Engineer: The target is a CopY family transcriptional regulator from an Omnitrophica bacterium, possibly a single domain of it. Its sequence is MKKSNAPIRMDAIPADLPDAEMEVMACLWKFGRATARQINEAMGDYRPMAHGSTVTLLNRLEAKGLVKKEKGDRGKAFLYKPTRRPTPTYRHVVGKLVQRIFGGDSLALVSSLFQTKPPTNAELDDLQQLLDQLKREAKEKDK

We start from this three-helix, 63-residue minibinder: SPEDELYAEIAEVFYEEMRRLGASEEAIERLRRLKERMGGPAALAAVLLVYLYVEELAREASQ

Predicted structure:
């Protein structure tokens, strides 16, 4: 029982989040806080669904720790809010894709993409200059 | 197109992660311009490579 802590916090969004649940998360990130009705109405243009279906999705997200449910100030409808920022979701999805395709070898993915259309010498020079800038900036921040 | 929008959002995720890891806005904008010039799979490869380097730099700084 030694891994008592760190990675089990909800710092990342599961890569296998169903599309409908991801769309609910996107609405919550846009609104910050919303009722199930507000989410259902916002999604109506691209994913029409019954109000009960929206509540079901929110309950699944709450069970996963990605959404927190609060009682509304008016004592009527629950207010839902995300527990994570949107940036971790896409990173997690891309990480799972890399894992599925290349067994977690990100360099193999990069190499495969470059082989499809190799960069020109000018592009390589620009890339090298950017890497040099990033290293210099990281060294400055250590001070 | 929805696919183009998704791929653009994926790139923005990496820029945000680079920012969180301490990359300057200037460096992130240089990467964005390079991606736009390269296009296609090479652009994605460049974004991923730079992100991996930033992640490594951040990891070294925390040792």

Where does it sit?

Analyst: Against helices in the target's C-terminal half. Binder helix 1 meets target Y90, R91 and V94. Helix 2 follows the target from E123 to E137, and helix 3 lies on hydrophobic residues from L107 to F114 and from L130 to A138. None of these binders has been made or tested; all structures and binding effects are predictions.

Engineer: Would R37H/L52H outcompete the starting design?

Analyst: Plausibly not; they are predicted to be evenly matched. On helix 2, the binder trades the R37 salt bridge with target D126 for histidine packing on E123. On helix 3, L52 rests on target S106 and L107, while histidine only grazes S106. Binder L49 gains contact with target V110, which may compensate. The start remains the baseline.

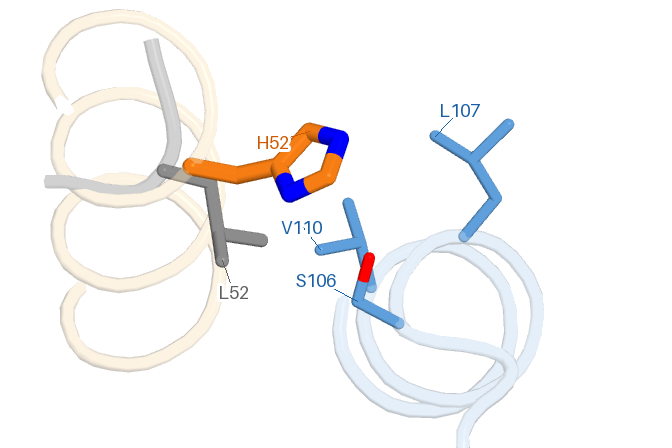
L52H near target S106, L107 and V110, with the old side chain gray, the new one orange and target residues blue. Throughout, dashed lines are the polar contacts of just the one model drawn; the discussion ignores those that don't recur across predictions.

Engineer: Does R30Q strengthen or weaken the complex?

Analyst: Neither, by prediction, so the baseline stays. Glutamine on helix 2 keeps arginine's hydrogen bond to target Q133 but loses its packing on L130. The positive charge seems dispensable here.

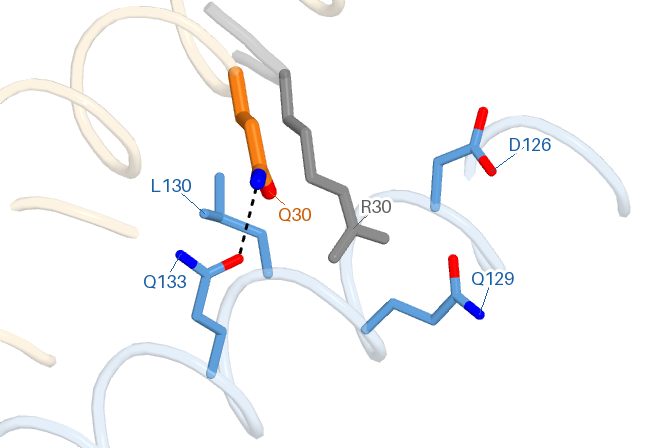
R30Q with target D126, Q129, L130 and Q133.

Engineer: Does A45G improve binding?

Analyst: Yes, predicted binding improves, and this becomes the baseline. Alanine on helix 3 sits against target V110, L113 and F114, which glycine hardly reaches. Less contact doesn't explain a gain, and glycine usually destabilizes helices. Perhaps removing the methyl group lets the surfaces settle together more comfortably.

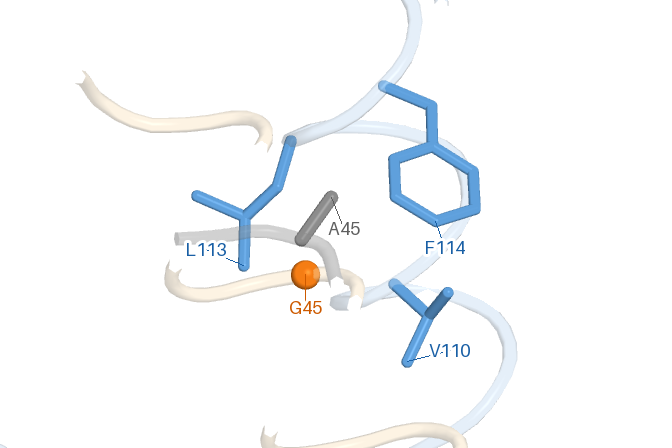
A45G facing target V110, L113 and F114.

Engineer: Is L49I worth pursuing for binding?

Analyst: No, it is expected to bind worse, so L49 stays. This helix 3 leucine contacts target F114, and isoleucine adds V110 and L127, although binder P41 loses target T116. Isoleucine branches close to the backbone and may fit awkwardly despite touching more.

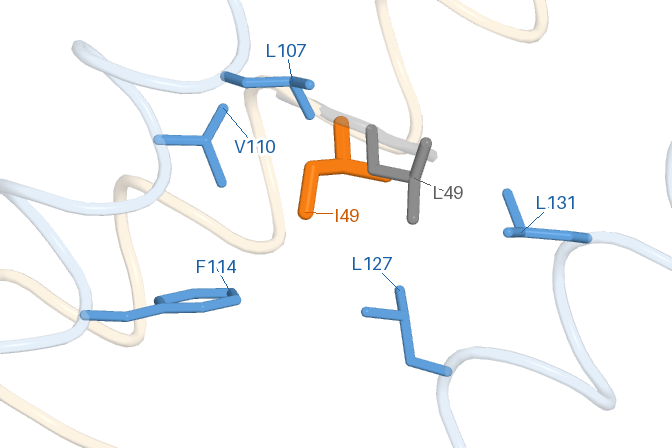
L49I among target L107, V110, F114, L127 and L131.

Engineer: Does F14Y/A43G make the binder stickier?

Analyst: No, it is modelled as about equally sticky and isn't carried forward. Neither position 14 on helix 1 nor 43 on helix 3 touches the target consistently, before or after, which fits the lack of effect.

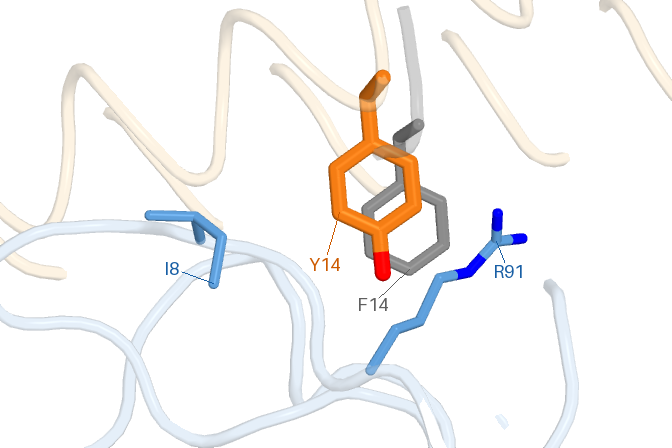
F14Y with target I8 and R91.

Engineer: Is M38R tolerated without loss of affinity?

Analyst: No, predicted affinity falls sharply, and we keep M38. Methionine on helix 2 lies against target P119 and E123. Arginine keeps those contacts and adds a salt bridge to E123 and hydrogen bonding with K117. However, binder P41 and L44 lose target T116 and L113. Accommodating a long, charged side chain may disturb the start of helix 3.

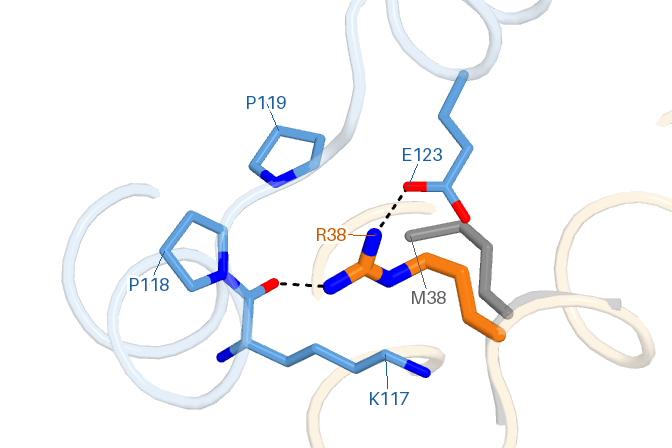
M38R with target K117, P118, P119 and E123, the old binder overlaid on the new pose.

Engineer: Would V13E/A43G outcompete the baseline?

Analyst: Yes, plausibly it would, according to the predictions, and it becomes the new baseline. On helix 1, valine simply rests on target R91. Glutamate lies against T89 and Y90 and hydrogen-bonds to the backbone of Y90 and R91. A carboxylate suits exposed backbone NH groups, like those at the start of a helix. Position 43 still has no consistent contact, so glutamate is the likelier cause, though this step doesn't separate them.

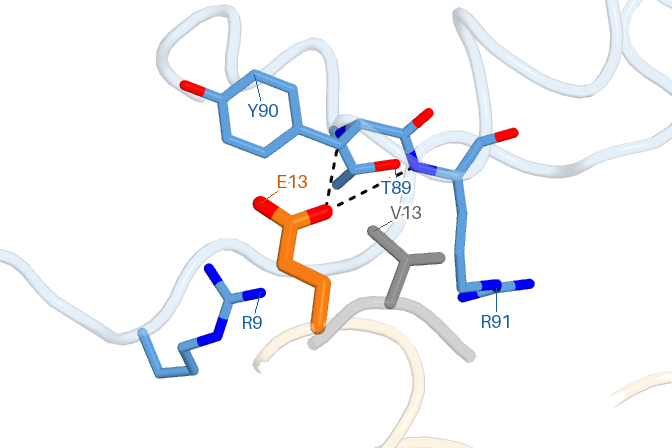
V13E with target R9, T89, Y90 and R91.

Engineer: Does M38R/V50A strengthen or weaken the complex?

Analyst: It greatly weakens the modelled complex, so the baseline stands. Arginine again forms a salt bridge with target E123. On helix 3, V50 contacts target L130 and L131, which alanine scarcely reaches. That may cost hydrophobic packing, but M38R was already very damaging alone, so the share due to V50A is unclear.

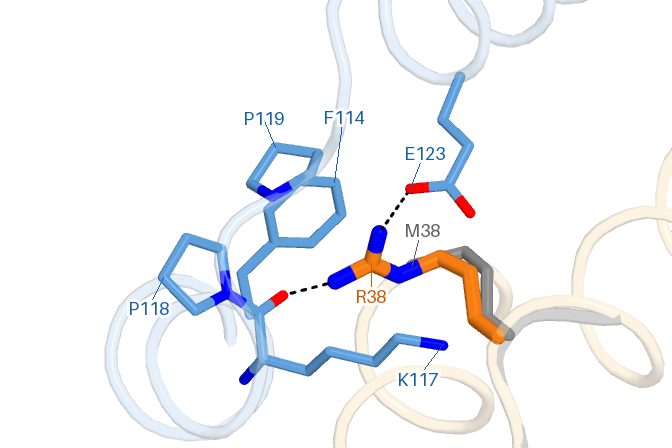
M38R with target F114, K117, P118, P119 and E123, the old binder overlaid on the new pose.

Engineer: Does E13D/Y53W improve binding?

Analyst: No, it is predicted to be roughly neutral, and neither substitution is kept. The shorter aspartate retains the hydrogen bond to the target's Y90 backbone but not to R91. On helix 3, tryptophan keeps tyrosine's contacts with target L131 and K135, adds L134 and hydrogen-bonds to the L131 backbone. Both may be harmless, or a gain may offset a loss.

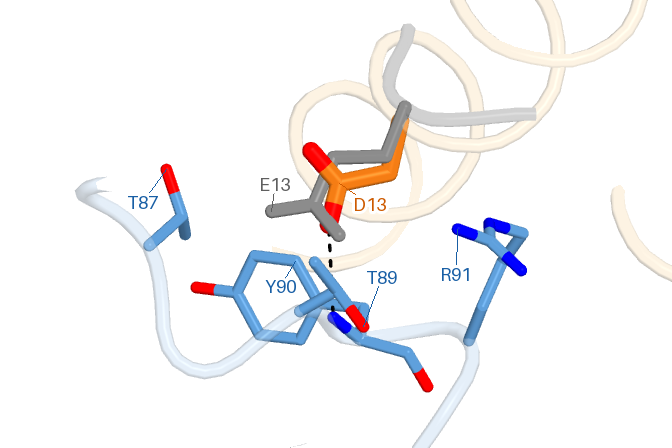
E13D with target T87, T89, Y90 and R91.

Engineer: Is E17G/R37D worth pursuing for binding?

Analyst: No, its computed binding is worse, so we drop it. Glycine on helix 1 gives up E17's packing and salt bridge with target R91. Aspartate gives up R37's salt bridge with target D126 and puts a negative charge near acidic E123. The first step lost the D126 bridge without a net cost, so losing E17 or adding that charge may matter more.

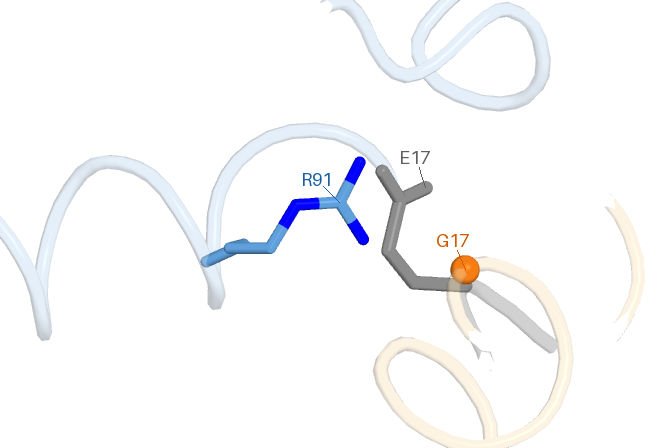
E17G opposite target R91.

Engineer: Does E13F make the binder stickier?

Analyst: No, it is predicted to be less sticky, and E13 stays. The ring lies against target R91, H92, G95 and K96, but cannot make glutamate's backbone hydrogen bonds. Binder E9 also loses its hold on target Y90. This lone substitution suggests that polar anchoring here is worth more than hydrophobic bulk.

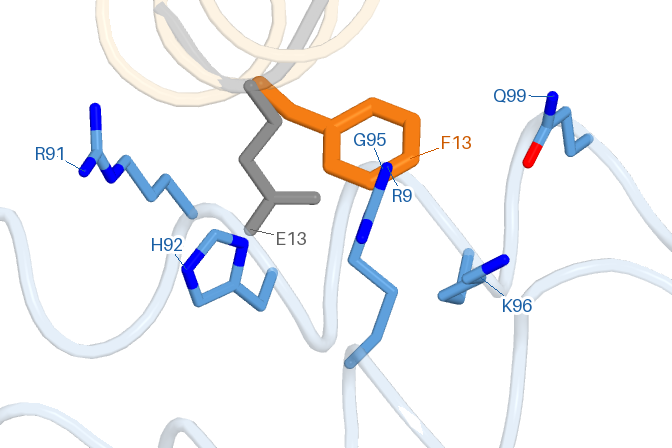
E13F with target R9, R91, H92, G95, K96 and Q99, the old binder overlaid on the new pose.

Engineer: Is M38L/V54L tolerated without loss of affinity?

Analyst: No, affinity is expected to fall, and the baseline holds. Each leucine keeps its predecessor's partners: target P119 and E123 for position 38, and L134 for 54 on helix 3. But binder A27, Y53 and L57 lose target L134, K135 and A138, respectively. Extra bulk at 54 may push its neighbors away, though either substitution could be responsible.

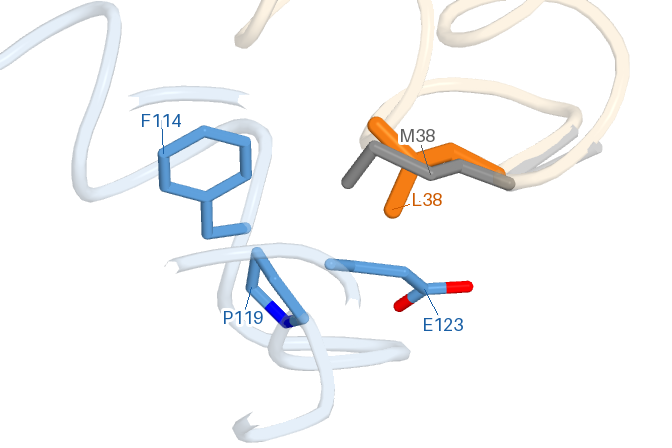
M38L with target F114, P119 and E123.

Engineer: Would E13V/A46V outcompete the baseline?

Analyst: No, the prediction is that it would lose by a wide margin, so it is set aside. Valine at 13 loses the backbone hydrogen bonds and has no consistent contact, while binder L6 and I10 let go of target Y90. On helix 3, A46 only brushes target F114 and L127, whereas valine packs against them. The lost anchor probably hurts, and crowding at 46 may add to it.

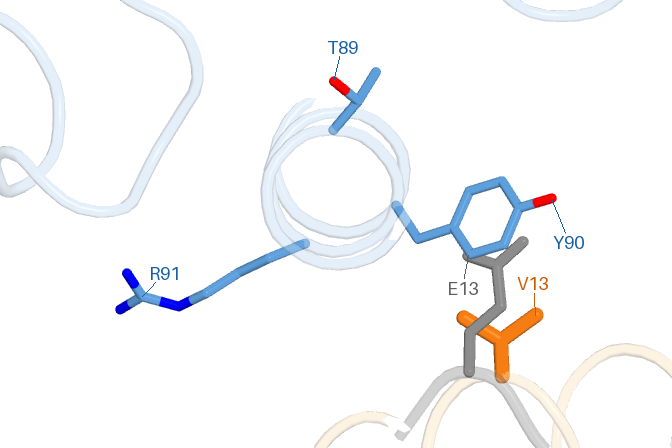
E13V with target T89, Y90 and R91.

Engineer: Does F14Y/L48F strengthen or weaken the complex?

Analyst: It strengthens the predicted complex and becomes the baseline. On helix 3, leucine touches target L109, while the larger phenylalanine spans V94, L109 and L113, a hydrophobic patch well suited to a ring. Tyrosine at 14 keeps F14's contact with target R91 but loses V94. F14Y appeared earlier in a neutral pair, so F48 is the likelier contributor, but it isn't isolated.

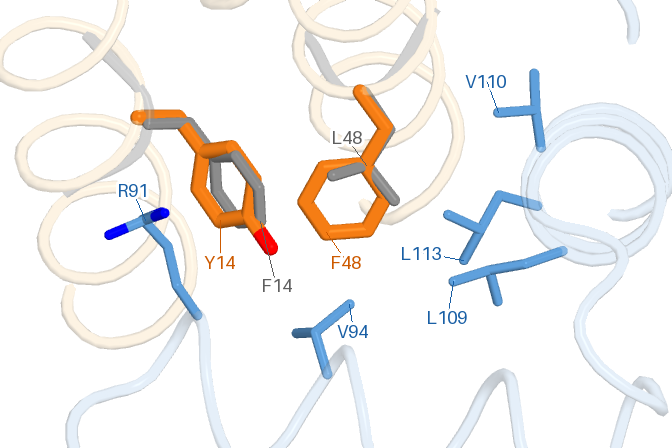
L48F and F14Y with target R91, V94, L109, V110 and L113.

Engineer: Does A27R improve binding?

Analyst: No, it is modelled as roughly neutral, so A27 stays. Alanine on helix 2 contacts target L134. Arginine adds packing along L130, Q133 and E137, a hydrogen bond to Q133 and a salt bridge with E137. Such polar contacts may only repay the cost of displacing water and immobilizing a flexible side chain.

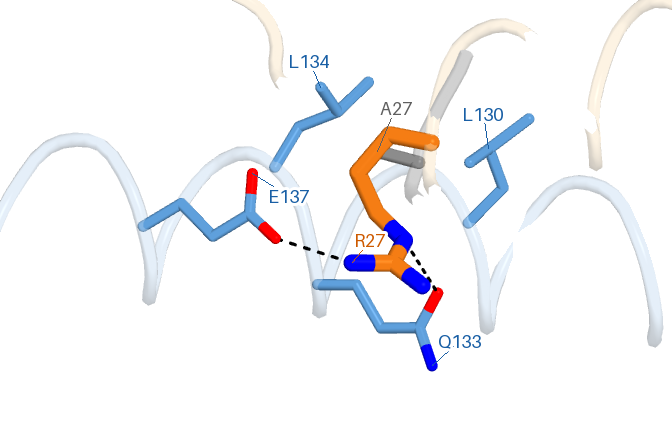
A27R with target L130, Q133, L134 and E137.

Engineer: Is Y14L/L34I worth pursuing for binding?

Analyst: No, it is predicted to bind far worse, and we keep the baseline. Leucine at 14 loses the ring's contact with target R91, and neighboring binder E13 loses its backbone hydrogen bonds. On helix 2, isoleucine keeps L34's contacts with target D126 and L127 but loses E123. The ring may help position the glutamate, though the two substitutions can't be separated.

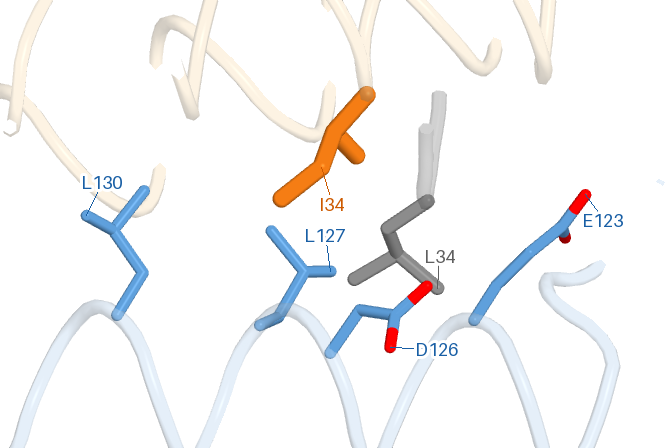
L34I with target E123, D126, L127 and L130.

Engineer: Which design comes out best overall?

Analyst: The one carrying V13E/F14Y/A43G/A45G/L48F. It is predicted to bind far better than the start, with a confidently modelled interface. Its sequence is SPEDELYAEIAEEYYEEMRRLGASEEAIERLRRLKERMGGPAGLGAVFLVYLYVEELAREASQ

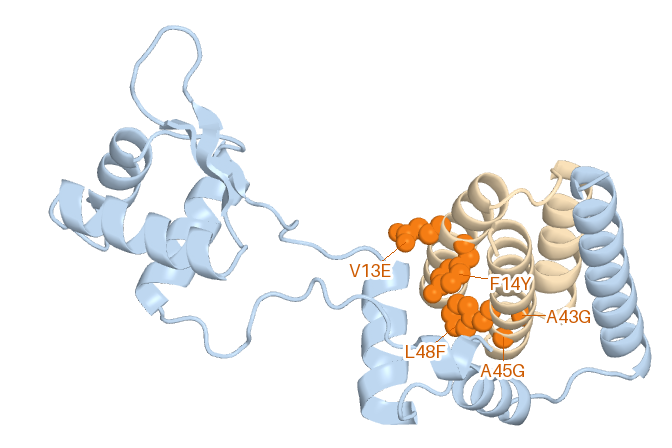
The final complex, with the target pale blue, the binder pale orange and side chains that differ from the start as orange spheres.

Engineer: So what does this target want from a binder?

Analyst: The predictions favor a polar anchor beside a closely fitted hydrophobic face. On binder helix 1, that means a carboxylate at 13 for the target's Y90 and R91 backbone, with an aromatic ring at 14 and glutamate at 17 against R91.

On helix 3, they favor glycine at 45 and leucine at 49 near target F114, and probably phenylalanine at 48 across V94, L109 and L113. Binder V50, Y53, V54 and L57 cover the target from L130 to A138. On helix 2, they favor keeping M38 against target P119 and E123, and L34 against L127.

They disfavor hydrophobic residues at binder position 13, arginine at 38 and isoleucine at 49. Evidence against extra bulk at 46 or 54, aspartate at 37 and isoleucine at 34 is less certain, since it comes from paired substitutions. Added contacts, even salt bridges, don't reliably improve predicted binding.